Designing a minibinder against the leucine-responsive regulatory protein

The target is the leucine-responsive regulatory protein, a DNA-binding regulator of transcription. The site considered here combines a helix, neighbouring strands and the loops beside them, and the binder is a helical protein of 65 residues. All the structures and binding effects described below come from computational prediction, not from laboratory measurement.

Target sequence: MSTKTRALDNQDRRILRALQKNARVSNAELAEQVGMSTTACWNRTRQLESEGYIRGYVALLDQQKLGLADIVLLEVTLDRHDDDALARFGAELATLTEVLEAYLVSGDYDYLVKVAVDGTAGYERFLREKLYKIAGIRHSRSMFALRCMKSIPSVQI

Starting binder sequence: SRRSTVMPLTDEEWFEALDIMRDEFGIKDSKEQMEIIKEAARYYVENNMDDPMEALREMARRRLQ

Predicted complex (target, then binder):
Amino acid sequence: MSTKTRALDNQDRRILRALQKNARVSNAELAEQVGMSTTACWNRTRQLESEGYIRGYVALLDQQKLGLADIVLLEVTLDRHDDDALARFGAELATLTEVLEAYLVSGDYDYLVKVAVDGTAGYERFLREKLYKIAGIRHSRSMFALRCMKSIPSVQI
Amino acid sequence: SRRSTVMPLTDEEWFEALDIMRDEFGIKDSKEQMEIIKEAARYYVENNMDDPMEALREMARRRLQ
């Protein structure tokens, strides 16, 4: 089934790149940055939103200032690998506020999970009160992030 | 390949690490314990070690100096 969409042009890409750097820019300032009239810039930005190229706008939070500075990467192995078991586990992971990312993966384990916690006590509570309360978990292995070299909230164009 | 590029901890090793820090070294602060685990992971990789608990003990020992 072929999807009919207009291709992004250079002006569209300039709008997207500018908004990735600062989404709080005024429309007038955005128009100046991308070389458009304010009316054209407004209309194209709204169109990018309505067509789903821009999925939303969010604040980026400082995890250390919020006391959630410790990133742990978990390799999770399940008891069963049928579609229902995988889907139920993934849905439960998605509800956990400590979980920043969760991926069903191919390999030696089933899920790669990124969590943010506060110290060993925070991680112990997460394991005991959250992760191991989910049905179907067999075991996990923890890798403690030493340093974040790069983290971006969205793809860059 | 990937030998010694990370220090993954099983659930048993995680709890053993907590016990070592508390019982052998008297280190009870949750944030300090996390820093020791991270230092041990770095030390383990840098020195191509086989035993994560040995790396943990070395970093805990240095905290007492």

The target's helix presents Thr120, Tyr123, Glu124 and Leu127, while an adjacent strand runs from His139 to Phe144. In the starting model, the binder's N-terminal loop follows that strand, with binder Leu9 hydrogen bonded to target Ser142, backbone to backbone. The binder's first helix lays Trp14, Phe15 and Leu18 against the target's helix. Its second helix covers target Thr120 and Phe144 and extends lysines toward target Asp70 and Asp118.

Each mutant carries one change to the binder and is compared with the incumbent, the best design up to that point. At first, the incumbent is the starting design.

1. According to the structural model, changing aspartate 11 to alanine leaves binding about the same. In the binder's first helix, Asp11 hydrogen bonds to target Tyr132 and Ser140 and also rests against Tyr132. Alanine keeps the resting contact but cannot make the side-chain bonds. Those bonds may contribute little overall, since a carboxylate must give up favourable contacts with water to form them. The starting design remains the incumbent.

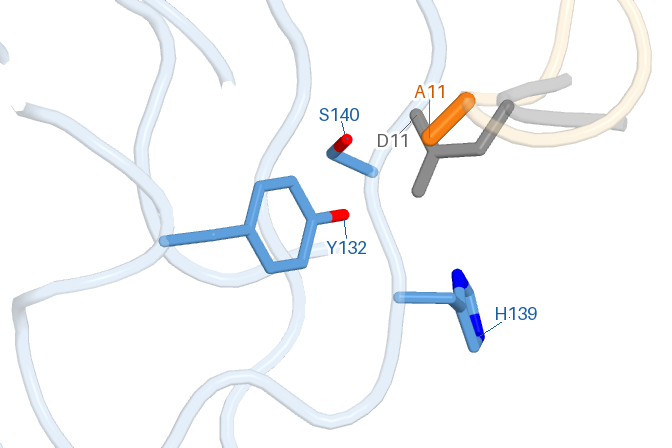
Aspartate 11 to alanine, with the old side chain in gray, the new one in orange, and target Tyr132, His139 and Ser140 in blue. Dashes in these pictures mark polar contacts in a single prediction; the description keeps to bonds found in a majority of the models.

2. The leucine 18 to phenylalanine mutant is set against the incumbent, and its predicted binding is inferior. Leu18, farther along the first helix, touches target Thr120. The ring keeps that contact and reaches target Tyr123 and Glu124 too, while binder Trp14 gains a hydrogen bond to the backbone of target Ser142. These added contacts do not explain the loss, though a rigid ring may sit awkwardly between the helices. Leucine stays.

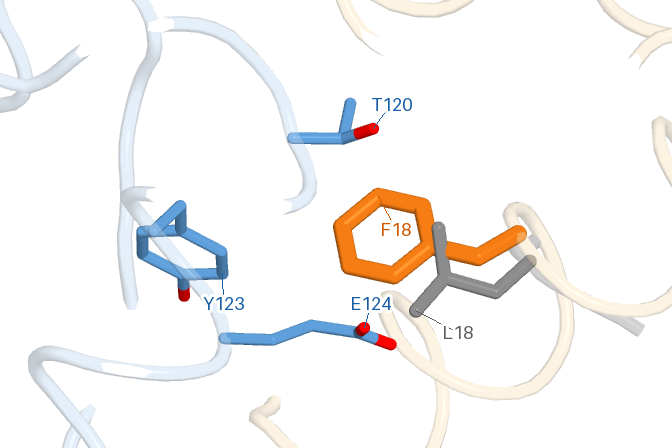
Leucine 18 to phenylalanine, shown with target Thr120, Tyr123 and Glu124.

3. Where tryptophan 14 is changed to phenylalanine, the binder's predicted affinity climbs. Trp14 projects from the first helix into a largely hydrophobic patch formed by target Thr120, Tyr123, Leu127 and Phe144. Phenylalanine retains all these partners and adds Glu124. Nearby, binder Phe15 now reaches target Leu127, and binder Leu18 reaches target Glu124. The smaller, wholly nonpolar ring probably lets the helix settle more snugly. This mutant becomes the incumbent, and Phe14 is carried forward.

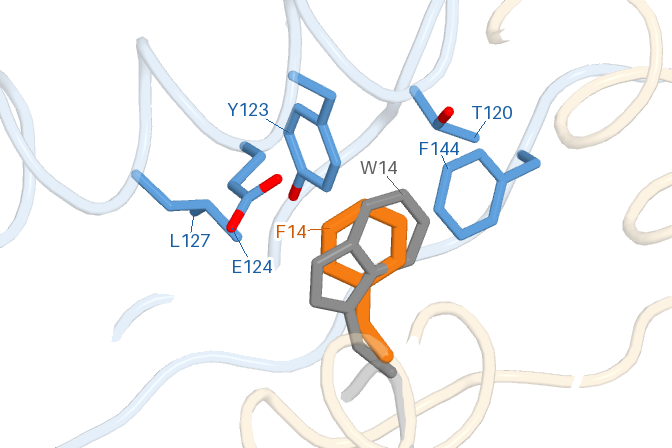
Tryptophan 14 to phenylalanine, shown with target Thr120, Tyr123, Glu124, Leu127 and Phe144.

4. The computed verdict on serine 30 to proline is essentially no change in binding. Ser30, in the second helix, bonds to target Thr120 through its backbone and to Thr120 and Ala121 through its hydroxyl. Proline gives up the hydroxyl's bonds, but the backbone bonding to Thr120 and the contact with Ala121 survive. The main chain therefore seems to matter more here than the side chain. The incumbent keeps its serine.

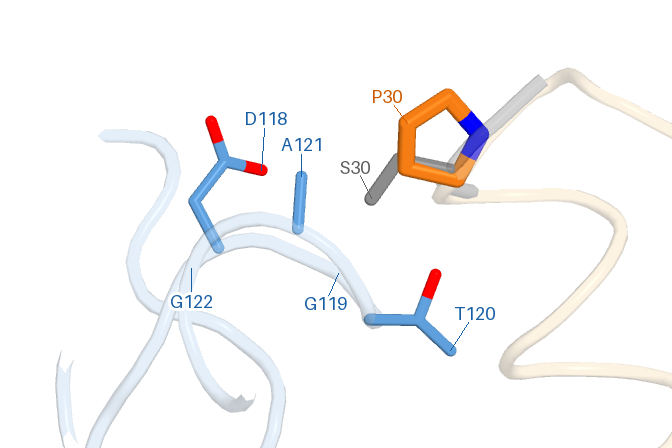
Serine 30 to proline, shown beside the target's stretch from Asp118 to Gly122.

5. In the model, changing phenylalanine 15 to arginine has no clear effect on binding. In the incumbent's first helix, Phe15 leans on target Leu127 and Arg128. Arginine exchanges those contacts for a salt bridge with target Glu124, and binder Asp11 loses part of its hold on target Ser140. The new charge pair may offset what is lost, or the position may simply contribute little. The change is not kept.

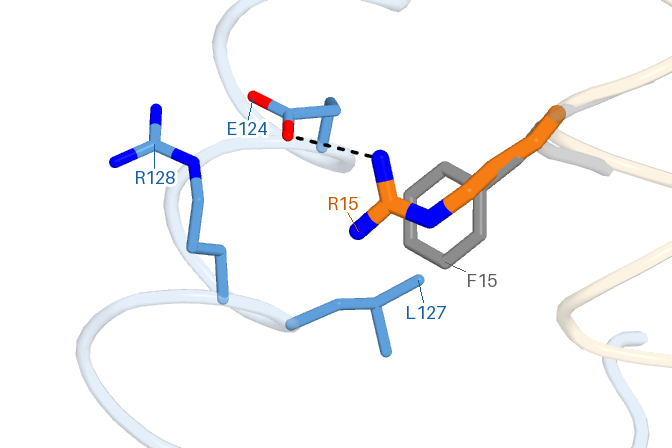
Phenylalanine 15 to arginine, shown with target Glu124, Leu127 and Arg128.

6. Compared with the incumbent, the phenylalanine 15 to tyrosine mutant is about equal in predicted binding. The hydroxylated ring lies against target Glu124 instead of Leu127 and Arg128, and binder Asp11 is less closely seated on target Ser140. Together with the arginine result, this suggests a permissive position, where the target's mix of charged and nonpolar groups accommodates quite different side chains. Phe15 stays.

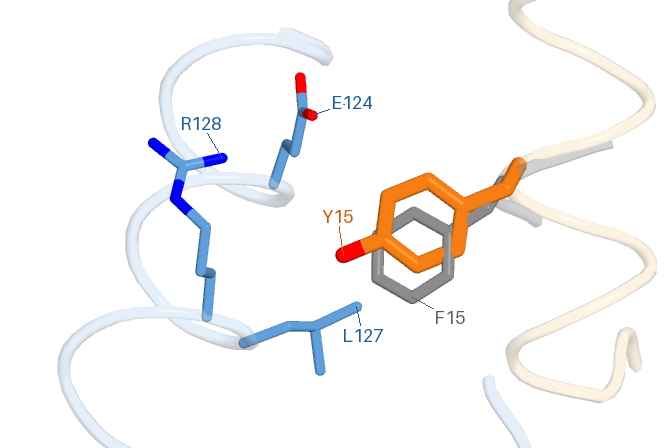
Phenylalanine 15 to tyrosine, shown with target Glu124, Leu127 and Arg128.

7. With aspartate 11 changed to asparagine, predicted affinity is preserved. The neutral amide loses the aspartate's side-chain hydrogen bonds to target Tyr132 and Ser140. It still touches Tyr132, and its backbone still bonds to that of Ser140. As with alanine, the negative charge appears dispensable, and the incumbent stands.

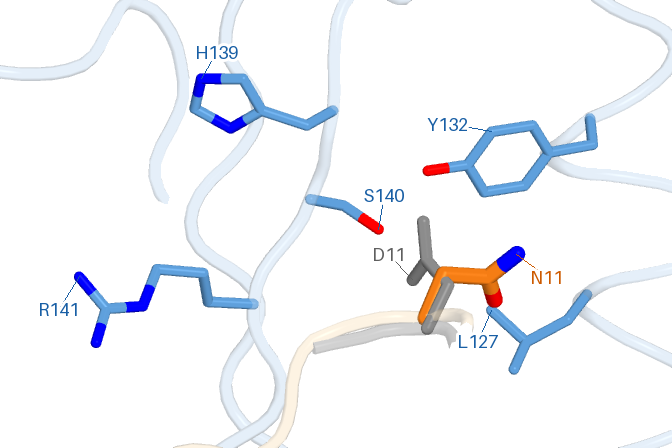
Aspartate 11 to asparagine, shown with target Leu127, Tyr132 and His139 to Arg141.

8. For arginine 3 to asparagine, the prediction is no appreciable change in binding. The residue lies near the tip of the binder's N-terminal loop, and neither side chain makes lasting contact with the target in this comparison. Removing the charge presumably costs little because no interaction depends on it. Arg3 is retained.

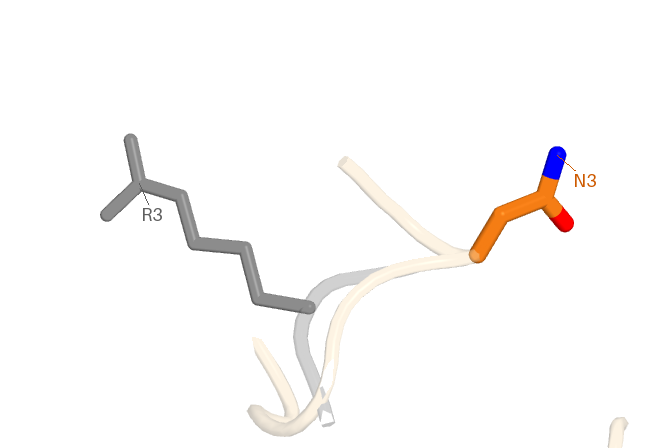
Arginine 3 to asparagine, with the old binder overlaid on the new pose and no target residue near enough to draw.

9. The structural model finds that changing leucine 18 to methionine leaves binding much as it was. In the incumbent, Leu18 touches target Thr120 and Glu124, and methionine does the same. It is nonpolar, flexible and similar in volume to leucine, so it can plausibly fill the same space. With no advantage predicted, the change is dropped.

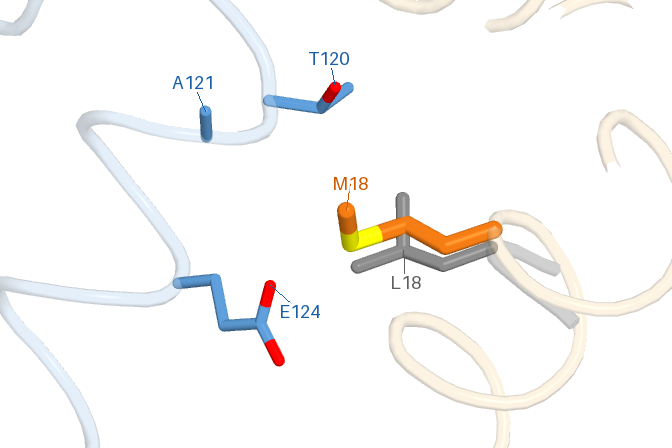
Leucine 18 to methionine, shown with target Thr120, Ala121 and Glu124.

10. The leucine 18 to phenylalanine mutant, now made with Phe14 present, is predicted to bind less well than the incumbent. The ring touches target Thr120 but gives up leucine's contact with Glu124, and binder Ser30 no longer rests on target Ala121. Phenylalanine thus loses in both backgrounds, whether it adds contacts or sheds them, which points toward its shape as the difficulty. Leu18 remains.

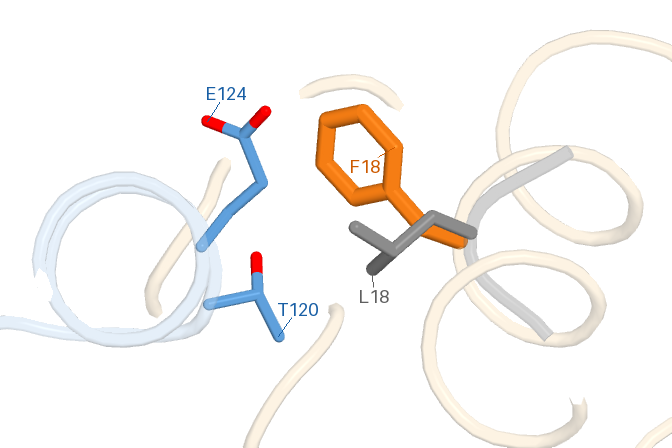
Leucine 18 to phenylalanine in the Phe14 background, shown with target Thr120 and Glu124.

11. When lysine 31 is changed to glutamine, modelled affinity holds steady. Lys31, in the second helix, forms a salt bridge with target Asp118, which glutamine replaces with a hydrogen bond. Binder Glu35 also ceases to sit near the similarly charged target Asp70. A neutral polar partner seems sufficient for Asp118, although the eased repulsion could be compensating. The incumbent is unchanged.

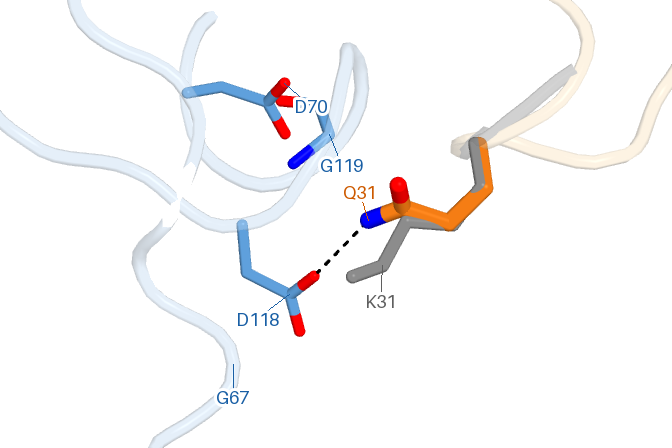
Lysine 31 to glutamine, shown with target Gly67, Asp70, Asp118 and Gly119.

12. The predicted result of changing phenylalanine 14 to histidine is a large loss of binding. Histidine keeps target Tyr123 and Phe144 but no longer reaches Thr120, Glu124 or Leu127. The loosening spreads: binder Leu9, Asp11 and Leu18 lose their close fit to target Phe144, Ser140 and Glu124, respectively. The small polar ring probably underfills this hydrophobic patch and is costly to remove from water. Phe14 stays, and appears to anchor its neighbours as well.

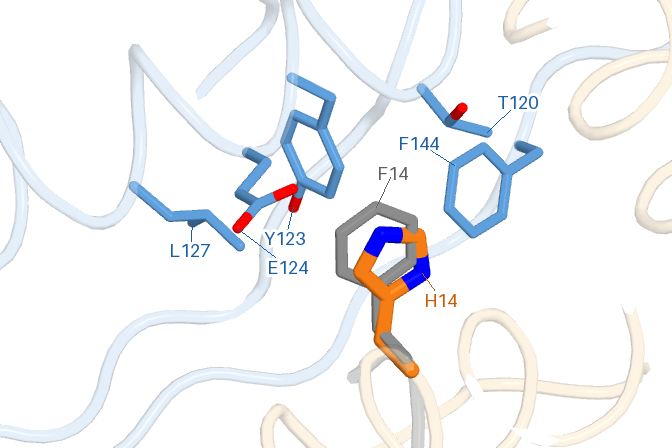
Phenylalanine 14 to histidine, shown with target Thr120, Tyr123, Glu124, Leu127 and Phe144.

13. According to the model, changing arginine 42 to tyrosine makes little difference to binding. From the second helix, Arg42 only grazes target Leu146, and tyrosine finds no consistent partner. An aromatic ring could suit a leucine, but this position seems too peripheral to benefit. The change is not adopted.

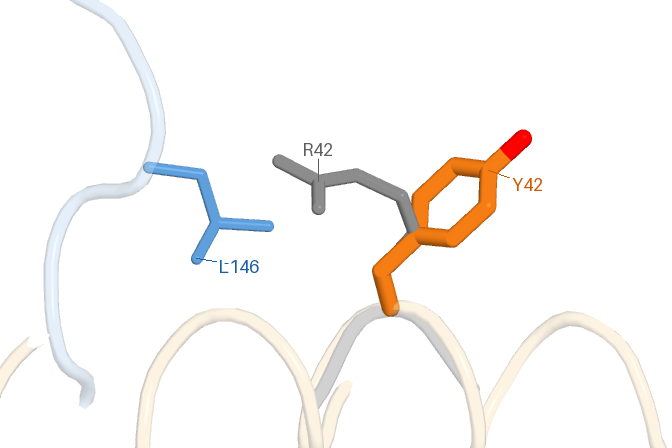
Arginine 42 to tyrosine, shown with target Leu146.

14. Set against the incumbent, the leucine 18 to tyrosine mutant has weaker predicted binding. Tyrosine touches target Thr120 and Glu124 just as leucine does, so the contacts alone give no explanation. Across this position, however, both aromatic residues lose while methionine ties. The likely preference is for a medium-sized aliphatic side chain, and leucine is kept.

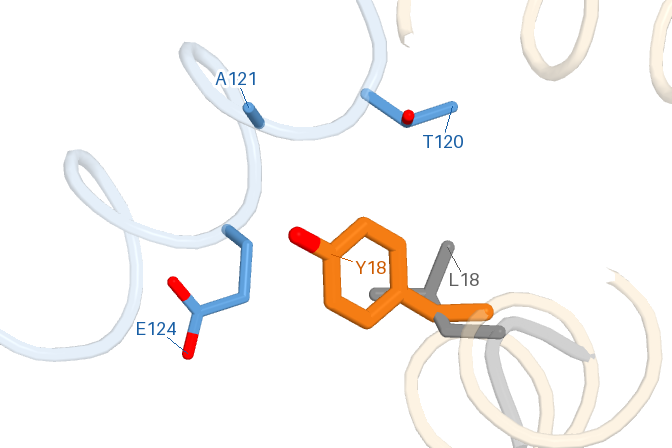
Leucine 18 to tyrosine, shown with target Thr120, Ala121 and Glu124.

15. Where valine 6 is changed to alanine, the expected affinity stays level. In the incumbent's N-terminal loop, Val6 merely brushes target Met143. The shorter alanine loses that contact, and binder Asp11 sits less closely against target Ser140. Such glancing contacts probably bury too little surface to matter, and the incumbent stands.

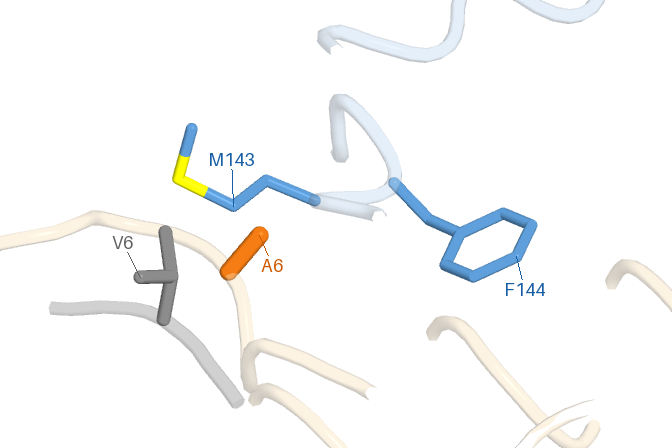
Valine 6 to alanine, shown with target Met143 and Phe144.

16. The computed verdict on proline 8 to arginine is a gain in binding. Pro8, in the loop that follows the target's strand, touches only target Arg141. Arginine keeps that contact, extends along target Met143 and Glu75, and forms a salt bridge with Glu75. It also brings positive charge near Arg141, but the new charge pair and broader contact apparently outweigh the repulsion. This mutant becomes the incumbent, carrying both Arg8 and Phe14.

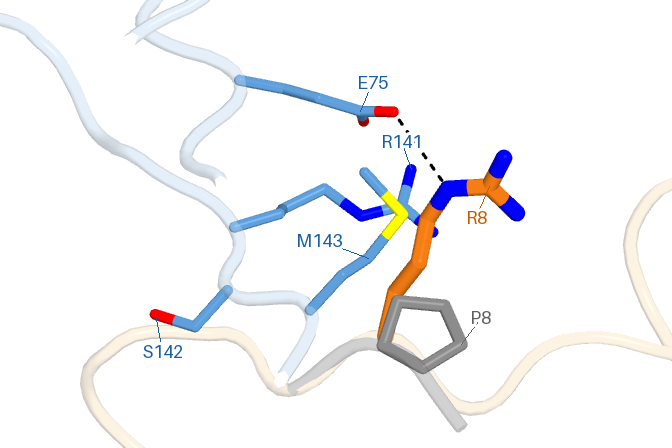
Proline 8 to arginine, shown with target Glu75, Arg141, Ser142 and Met143.

17. In the structural model, changing aspartate 11 to proline leaves binding roughly unaffected. Proline keeps the contact with target Tyr132 but loses the hydrogen bond to it, along with all interaction with Ser140. Its ring is probably tolerated because the position lies at the beginning of the first helix. Alanine, asparagine and proline all indicate that the aspartate's hydrogen bonds are optional. The incumbent keeps Asp11.

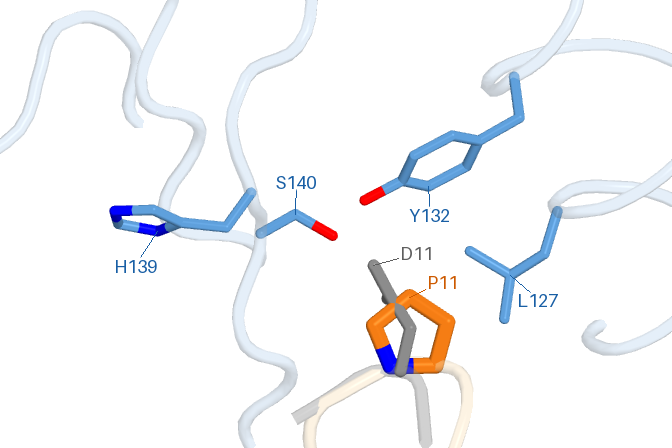
Aspartate 11 to proline, shown with target Leu127, Tyr132, His139 and Ser140.

The best design overall is mutant 16, which combines tryptophan 14 to phenylalanine with proline 8 to arginine. It is predicted to bind far better than the starting design, and its interface is modelled with confidence.

Final binder sequence: SRRSTVMRLTDEEFFEALDIMRDEFGIKDSKEQMEIIKEAARYYVENNMDDPMEALREMARRRLQ

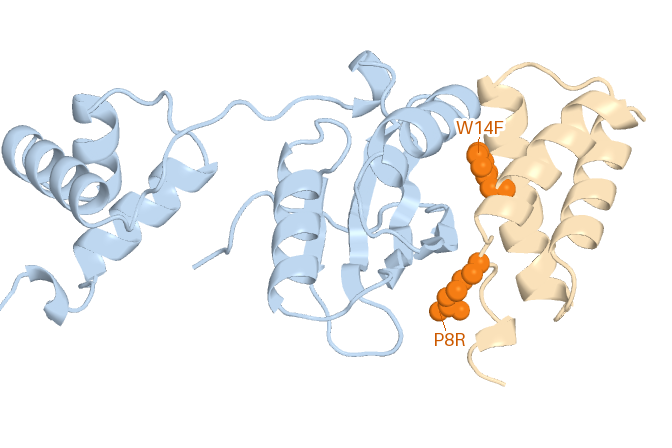
The final complex, with the target in pale blue, the binder in pale orange, and the changed side chains, Arg8 and Phe14, as orange spheres.

For this target, the predictions favor a nonpolar aromatic anchor at binder position 14, facing target Thr120, Tyr123, Leu127 and Phe144. Phenylalanine does better there than tryptophan and far better than histidine. They also favor a long, positive side chain at position 8, where arginine reaches target Glu75 and Met143, and leucine or methionine at position 18, beside target Thr120 and Glu124.

The modelled interface also rests on binder Leu9 pairing with the target's strand, Gln33 bonding to target Thr120, Met34 and Ile37 covering target Phe144, and Lys38 pairing with target Asp70. None of these is varied, so their importance is inferred from structure alone. Binder positions 3, 6, 11, 15, 30, 31 and 42 tolerate the changes tried, without a predicted gain. What the predictions advise against is a small polar ring at position 14 or a bulky aromatic one at position 18, even when the latter touches more of the target.